# Antibody mutations against an Aquimarina CdiI-domain protein

The target is a CdiI immunity protein domain-containing protein from Aquimarina.

Target sequence: MLEVKYPFLFQFLTGYFSSADLDNLNDQEVVKSFFSENPFDIINQTQKELNIIIEDTSILAEIGIEANKYFRDDDETISWVKSIAQSFTNELS

Starting antibody Fv, numbered sequentially along each chain: VH: EVQLLESGGGVVQPGGSLRLSCAASGFTFSKSFMNWVRQAPGRGLEWVSAISNLGFFTYYADSVKGRFTISRDNSKNTLYLQMNSLRAEDTAVYYCAKLDSISLSPDSPPALRYWGQGTLVTVSS VL: DIVMTQSPLSLPVTPGEPASISCRSSQSLLITPDNSLLDWYLQKPGQSPQLLIYLASKRYSGVPDRFSGSGSGTDFTLKISRVEAEDVGVYYCMQGYQTPYTFGQGTRLEIK

Every structure here is predicted, and every judgment of binding is computed from those models rather than measured.

## The loops around target Phe35 to Ile43

The first candidate is VH Ser101→Ala/Ser105→Leu, in CDR-H3. VH Ser101 lies against target Ser36 and Glu37 and hydrogen-bonds to the Ser36 backbone, while VH Ser105 has no stable partner. Predicted binding is about the same, so the starting design remains the parent sequence. Alanine gives up the bond but extends its contact to target Asn38, leucine stays free, and VL Thr32 leaves target Leu92. The serine's bond appears dispensable here.

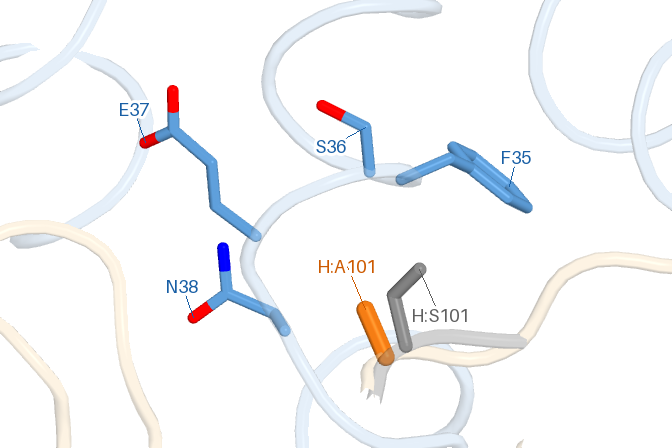
VH Ser101→Ala, with the old side chain gray, the new one orange, and target Phe35, Ser36, Glu37 and Asn38 blue. Throughout, dashed lines are the polar contacts of just the one model drawn; the text follows the consensus of the predictions, so the two can differ.

VL Asn35→His changes a CDR-L1 residue with no consistent target contact. The candidate ranks level with the parent sequence and is set aside. Histidine finds no partner either, which probably explains the tie.

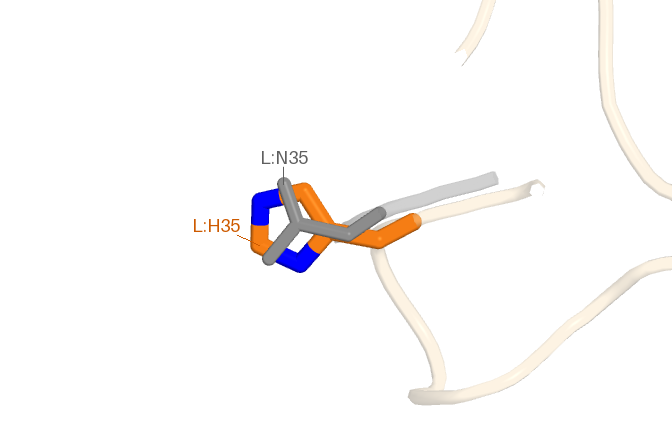
VL Asn35→His, with no target residue near enough to draw.

VH Phe33→Gly removes a CDR-H1 ring that rests on target Pro39 and Ile42. This is a far poorer predicted binder. The complex cannot be modelled with confidence, so there are no new contacts to read. Glycine has no side chain, and losing the cover over two nonpolar residues is a likely cause.

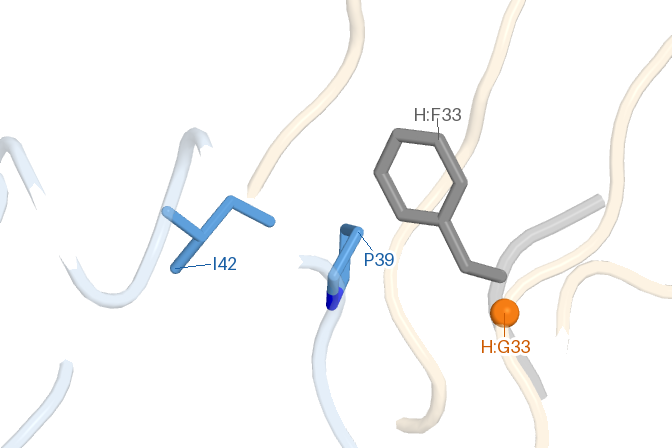
VH Phe33→Gly beside target Pro39 and Ile42.

In VH Phe56→Gly/Ile102→Val, the original CDR-H2 phenylalanine touches target Gln11, and the CDR-H3 isoleucine touches target Phe35 and Phe40. The ranking hardly moves, and the parent sequence stays. Glycine only grazes Gln11, while valine meets target Phe40 and Ile43 and forms a main-chain hydrogen bond with Asn38. The ring seems expendable, although the two effects could offset each other.

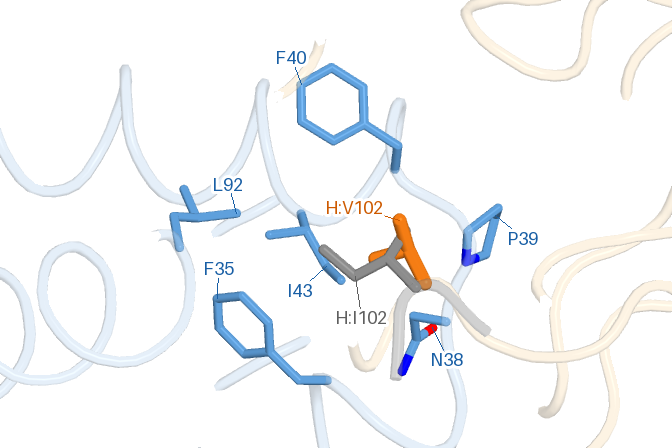
VH Ile102→Val among target Phe35, Asn38, Pro39, Phe40, Ile43 and Leu92.

VH Tyr59→Asp replaces a CDR-H2 ring that brushes target Phe8 and Ile42. Predicted binding is essentially unchanged, and the mutation is not kept. Aspartate makes no lasting contact, suggesting that this peripheral position contributes little.

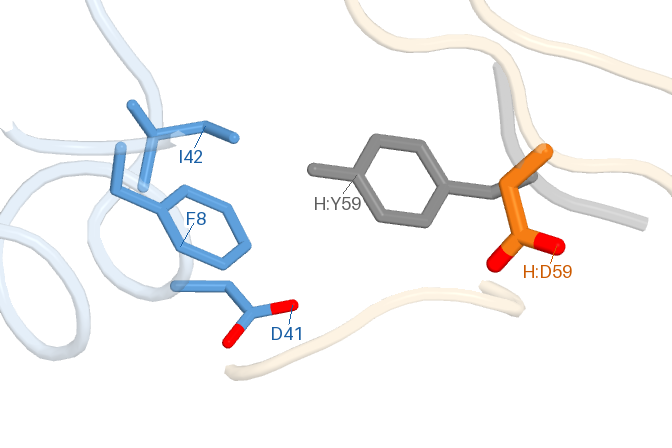
VH Tyr59→Asp near target Phe8, Asp41 and Ile42.

Next comes VH Lys31→Leu/VH Phe56→Gly/VL Thr99→Leu. The CDR-H1 lysine forms a salt bridge with target Glu37, the phenylalanine touches target Gln11, and the CDR-L3 threonine hydrogen-bonds to target Asp41. The candidate underperforms in silico. VH Leu31 still touches Glu37 but cannot pair with its charge, VH Gly56 scarcely reaches Gln11, and VL Leu99 holds Asp41 through packing and a backbone hydrogen bond. The lost salt bridge may matter in this pose, though no mutation is isolated.

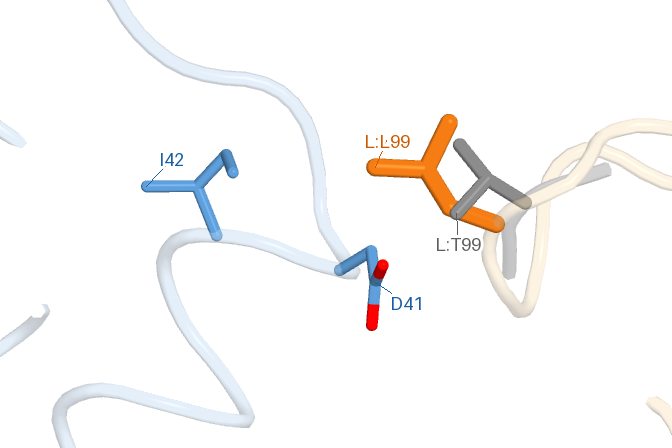
VL Thr99→Leu beside target Asp41 and Ile42.

VH Asp100→Asn neutralizes a CDR-H3 residue that has no regular target partner. Predicted binding is stronger, and this candidate becomes the parent sequence. Asparagine makes no stable contact either, although VH Phe56 now reaches target Phe10. Local contacts do not explain the gain; removing a negative charge may ease repulsion from this acidic target.

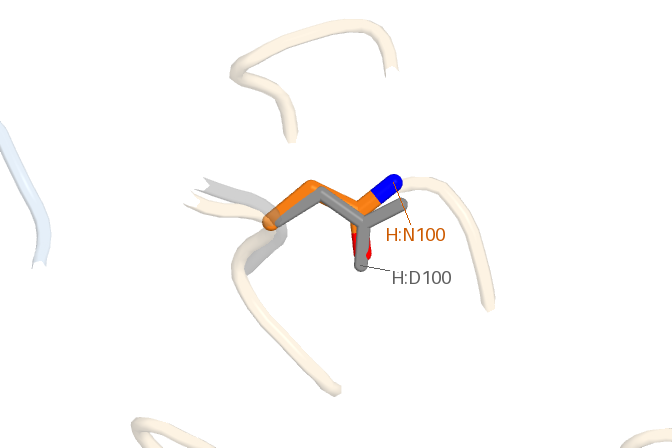
VH Asp100→Asn, with no target residue within drawing distance.

## CDR-H1, CDR-H2 and target Pro7 to Tyr16

VH Asn53→Asp/Leu104→Pro alters a CDR-H2 asparagine that hydrogen-bonds to target Tyr16 and a CDR-H3 leucine that skims target Glu91. It ranks worse than the parent sequence. Aspartate only brushes target Tyr16 and Asn38, proline has no stable partner, and VH Phe56 loses target Phe10. The missing bond, the added negative charge or proline's constraint on the loop could each be responsible.

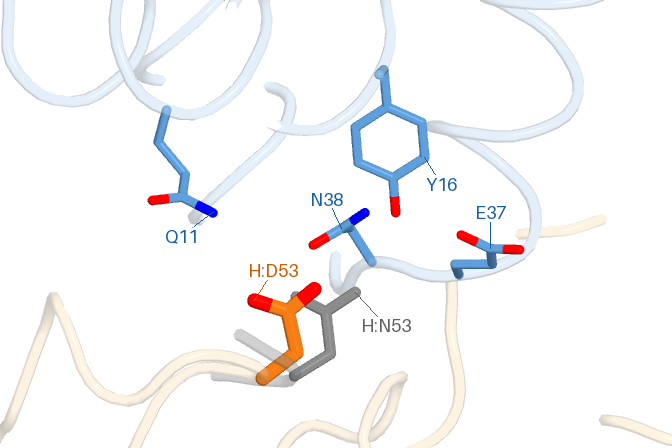
VH Asn53→Asp with target Gln11, Tyr16, Glu37 and Asn38.

With VH Phe33→Tyr/Leu54→Gln, the affected residues are the ring on target Pro39 and Ile42 and a CDR-H2 leucine lightly touching target Gln11 and Gly15. The result is a comparable predicted binder, which is not carried forward. Tyrosine preserves both ring contacts, while glutamine makes none that persist. The hydrogen bonds from VH Asn53 to target Tyr16 and VL Thr99 to target Asp41 disappear, as does the contact with target Phe10. Set beside the glycine result, this suggests that position 33 needs bulk that either ring can supply.

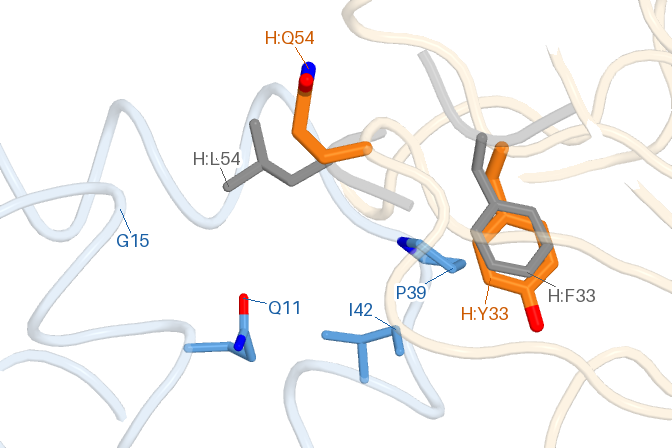
VH Phe33→Tyr/Leu54→Gln with target Gln11, Gly15, Pro39 and Ile42.

VH Asn53→His exchanges the amide bonded to target Tyr16 for a ring. Predicted binding is much weaker. Histidine lies against Tyr16 without the hydrogen bond. Because the previous candidate loses that bond at no evident cost, a poor fit of the larger side chain is the more plausible reason.

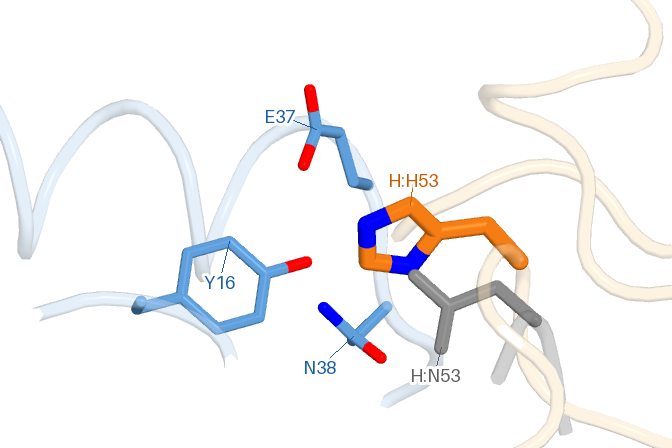
VH Asn53→His beside target Tyr16, Glu37 and Asn38.

VH Lys31→Tyr/VH Phe57→Ile/VL Thr32→Ile spans three loops. The lysine pairs with target Glu37, the CDR-H2 phenylalanine covers target Pro7, Phe8 and Gln11, and the CDR-L1 threonine touches target Leu92. This candidate ranks far worse. VH Tyr31 touches Glu37 without a salt bridge and hydrogen-bonds to target Ser19, VH Ile57 retains only Phe8, and VL Ile32 stays on Leu92. VH Ser52 and Asn53 now bond to target Gln11, the latter giving up target Tyr16. Reduced aromatic coverage and the lost charge pair are both plausible costs.

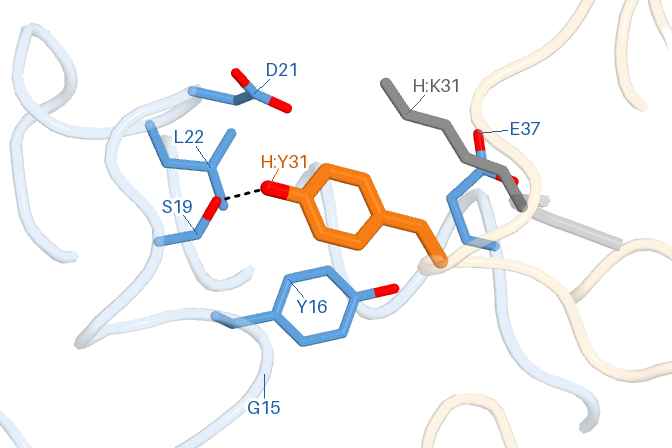
VH Lys31→Tyr with target Gly15, Tyr16, Ser19, Asp21, Leu22 and Glu37.

In VH Phe56→Gly/VH Asp107→Ser/VL Asn35→His, only the phenylalanine starts with stable contacts, to target Phe10 and Gln11. The candidate outperforms the parent sequence in silico and replaces it. In CDR-H3, VH Ser107 hydrogen-bonds to target Lys32, while VH Gly56 grazes Gln11 and VL His35 remains free.

The pose also shifts. The VH Lys31 backbone bonds to target Tyr16, and VH Ser32 and the VH Phe33 backbone bond to target Glu37. Meanwhile VH Asn53 and VL Thr99 lose their bonds to target Tyr16 and Asp41, and VH Ser101 no longer nestles against target Ser36. Since the other two mutations appear in earlier ties, VH Asp107→Ser is a tempting explanation, adding a bond and removing another negative charge, but it is not tested alone.

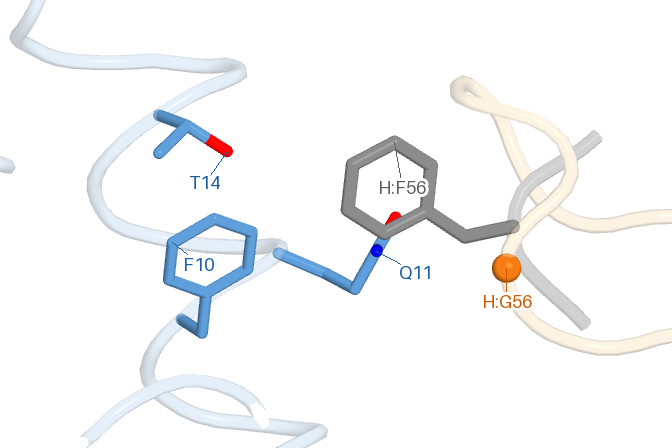
VH Phe56→Gly near target Phe10, Gln11 and Thr14.

VH Phe57→Met/VL Tyr101→Phe changes the ring over target Pro7, Phe8 and Gln11, along with a CDR-L3 tyrosine that just reaches target Pro39. It is a much poorer predicted binder. Methionine keeps Pro7 and Phe8 but loses Gln11, VL Phe101 settles on Pro39, and VH Tyr59 meets target Ile42. Target Glu37 loses its hydrogen bond from VH Ser32 and its salt bridge with VH Lys98, and VH Pro109 leaves target Ser36. The added packing apparently cannot repay these losses, which either mutation might cause.

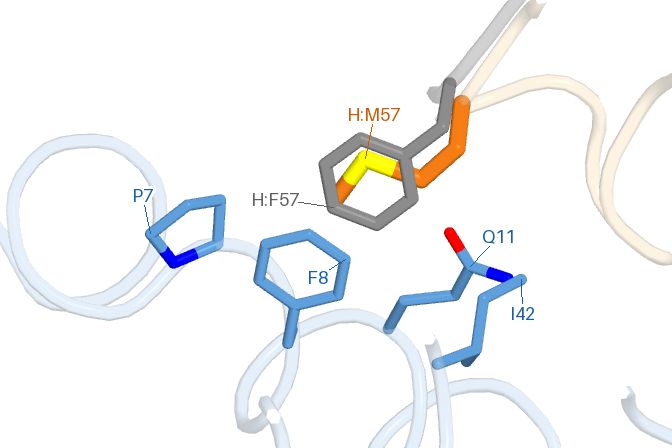
VH Phe57→Met with target Pro7, Phe8, Gln11 and Ile42.

The next candidate is VH Gly56→Thr/Phe57→Val/Leu104→Asn. Glycine skims target Gln11, phenylalanine covers target Pro7, Phe8 and Gln11, and leucine rests on target Leu92 in this pose. Predicted binding is weaker. Threonine hydrogen-bonds to Gln11, but valine holds only Phe8 and asparagine merely brushes target Glu91. VH Ser52, Leu54 and Tyr59 gain contacts with target Gln11, Phe10 and Ile42 respectively, while VH Pro109 loses target Ser36. Reduced nonpolar coverage at VH positions 57 and 104 probably outweighs the gains.

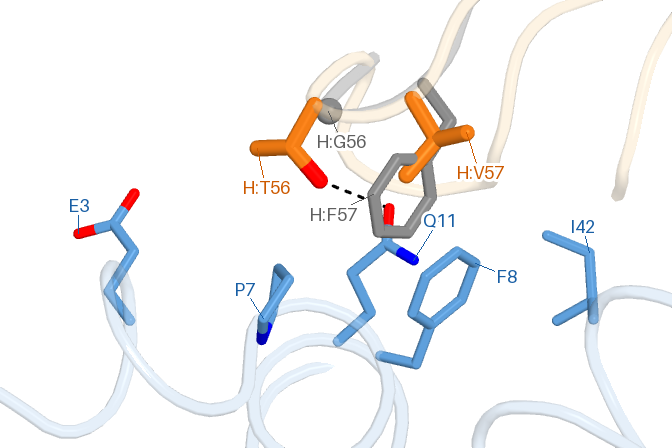
VH Gly56→Thr/Phe57→Val with target Glu3, Pro7, Phe8, Gln11 and Ile42.

## CDR-H1 and CDR-L1 on either side of the site

VH Lys31→Leu/VL Thr32→Ser acts on both loops. The lysine now lies against target Tyr16, bonds to it through the backbone and pairs with target Asp23, while the threonine touches target Leu92. This is a better predicted binder and becomes the parent sequence. Leucine gives up the salt bridge, keeps both Tyr16 interactions and adds target Leu22, and serine hydrogen-bonds to the Leu92 backbone. VH Thr28 also gains contact with target Asp21, and VH Ser101 with target Ser36 and Glu37.

The same leucine appears earlier in a candidate that ranks worse. Here it faces nonpolar neighbors and takes no salt bridge away from target Glu37, which may explain the difference, although the accompanying mutations differ too.

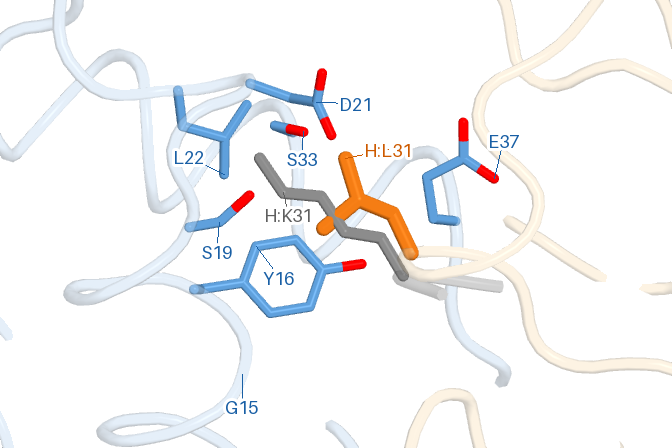
VH Lys31→Leu with target Gly15, Tyr16, Ser19, Asp21, Leu22, Ser33 and Glu37.

VH Ser32→Leu/VH Asn53→Asp/VL Ser32→Gly replaces, respectively, a serine bonded to target Glu37, an asparagine grazing target Gly15 and Tyr16, and a serine bonded to the target Leu92 backbone. The candidate underperforms badly in silico. No reliable binding geometry emerges, so the cause is uncertain. Removing two bonding hydroxyls while adding bulk and negative charge near Glu37 could all contribute.

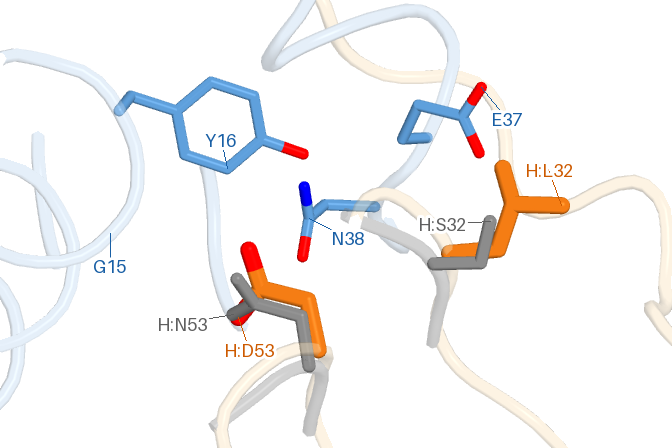
VH Ser32→Leu/Asn53→Asp laid onto the parent sequence's pose, with target Gly15, Tyr16, Glu37 and Asn38.

VL Ile31→Pro changes a CDR-L1 residue that sits against target Phe40. It ranks far worse, and the parent sequence stands. Proline still touches Phe40, but the pose moves, and VH Ser101 loses its bond to target Ser36 and its packing against Ser36 and Glu37. Proline's restricted backbone may reshape the loop and so displace the wider interface.

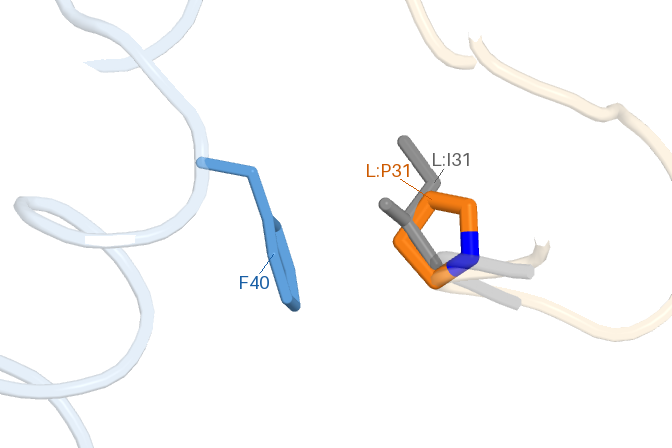
VL Ile31→Pro beside target Phe40.

## The interface as a whole

The best design carries VH Lys31→Leu/Phe56→Gly/Asp100→Asn/Asp107→Ser and VL Thr32→Ser/Asn35→His. It ranks far better than the starting design, and its interface is predicted with confidence.

Final sequence: VH: EVQLLESGGGVVQPGGSLRLSCAASGFTFSLSFMNWVRQAPGRGLEWVSAISNLGGFTYYADSVKGRFTISRDNSKNTLYLQMNSLRAEDTAVYYCAKLNSISLSPSSPPALRYWGQGTLVTVSS VL: DIVMTQSPLSLPVTPGEPASISCRSSQSLLISPDHSLLDWYLQKPGQSPQLLIYLASKRYSGVPDRFSGSGSGTDFTLKISRVEAEDVGVYYCMQGYQTPYTFGQGTRLEIK

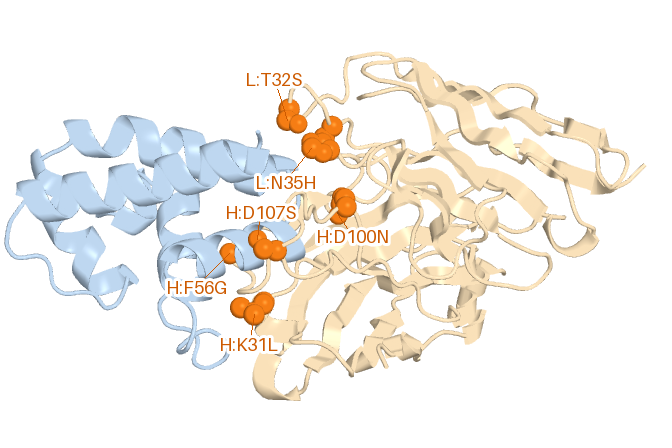
The whole final complex, with the target pale blue, the binder pale orange, and side chains that differ from the start as orange spheres.

The predictions favor an aromatic ring at VH 33 over target Pro39 and Ile42, and phenylalanine at VH 57 over target Pro7, Phe8 and Gln11, though the latter is only changed alongside other mutations. The preferred model also places VH Leu31 against target Tyr16 and Leu22, VH Ile102 against target Phe35 and Ile43, and VH Leu104 against target Leu92. VL Ile31, Leu37 and Tyr97 gather around target Phe40.

Around this nonpolar packing, the models favor small hydrogen-bonding side chains: VH Ser32 for target Glu37, VH Ser105 and Ser107 for target Lys32, VH Ser108 for target Glu91, and VL Ser32 for the target Leu92 backbone. VH Lys98 supplies the countercharge to Glu37, and neutral residues appear preferable to aspartate at VH 100 and 107. The predictions argue against glycine at VH 33, histidine at VH 53 and proline at VL 31 and, less directly, against nonaromatic residues at VH 57 and aspartate at VH 53.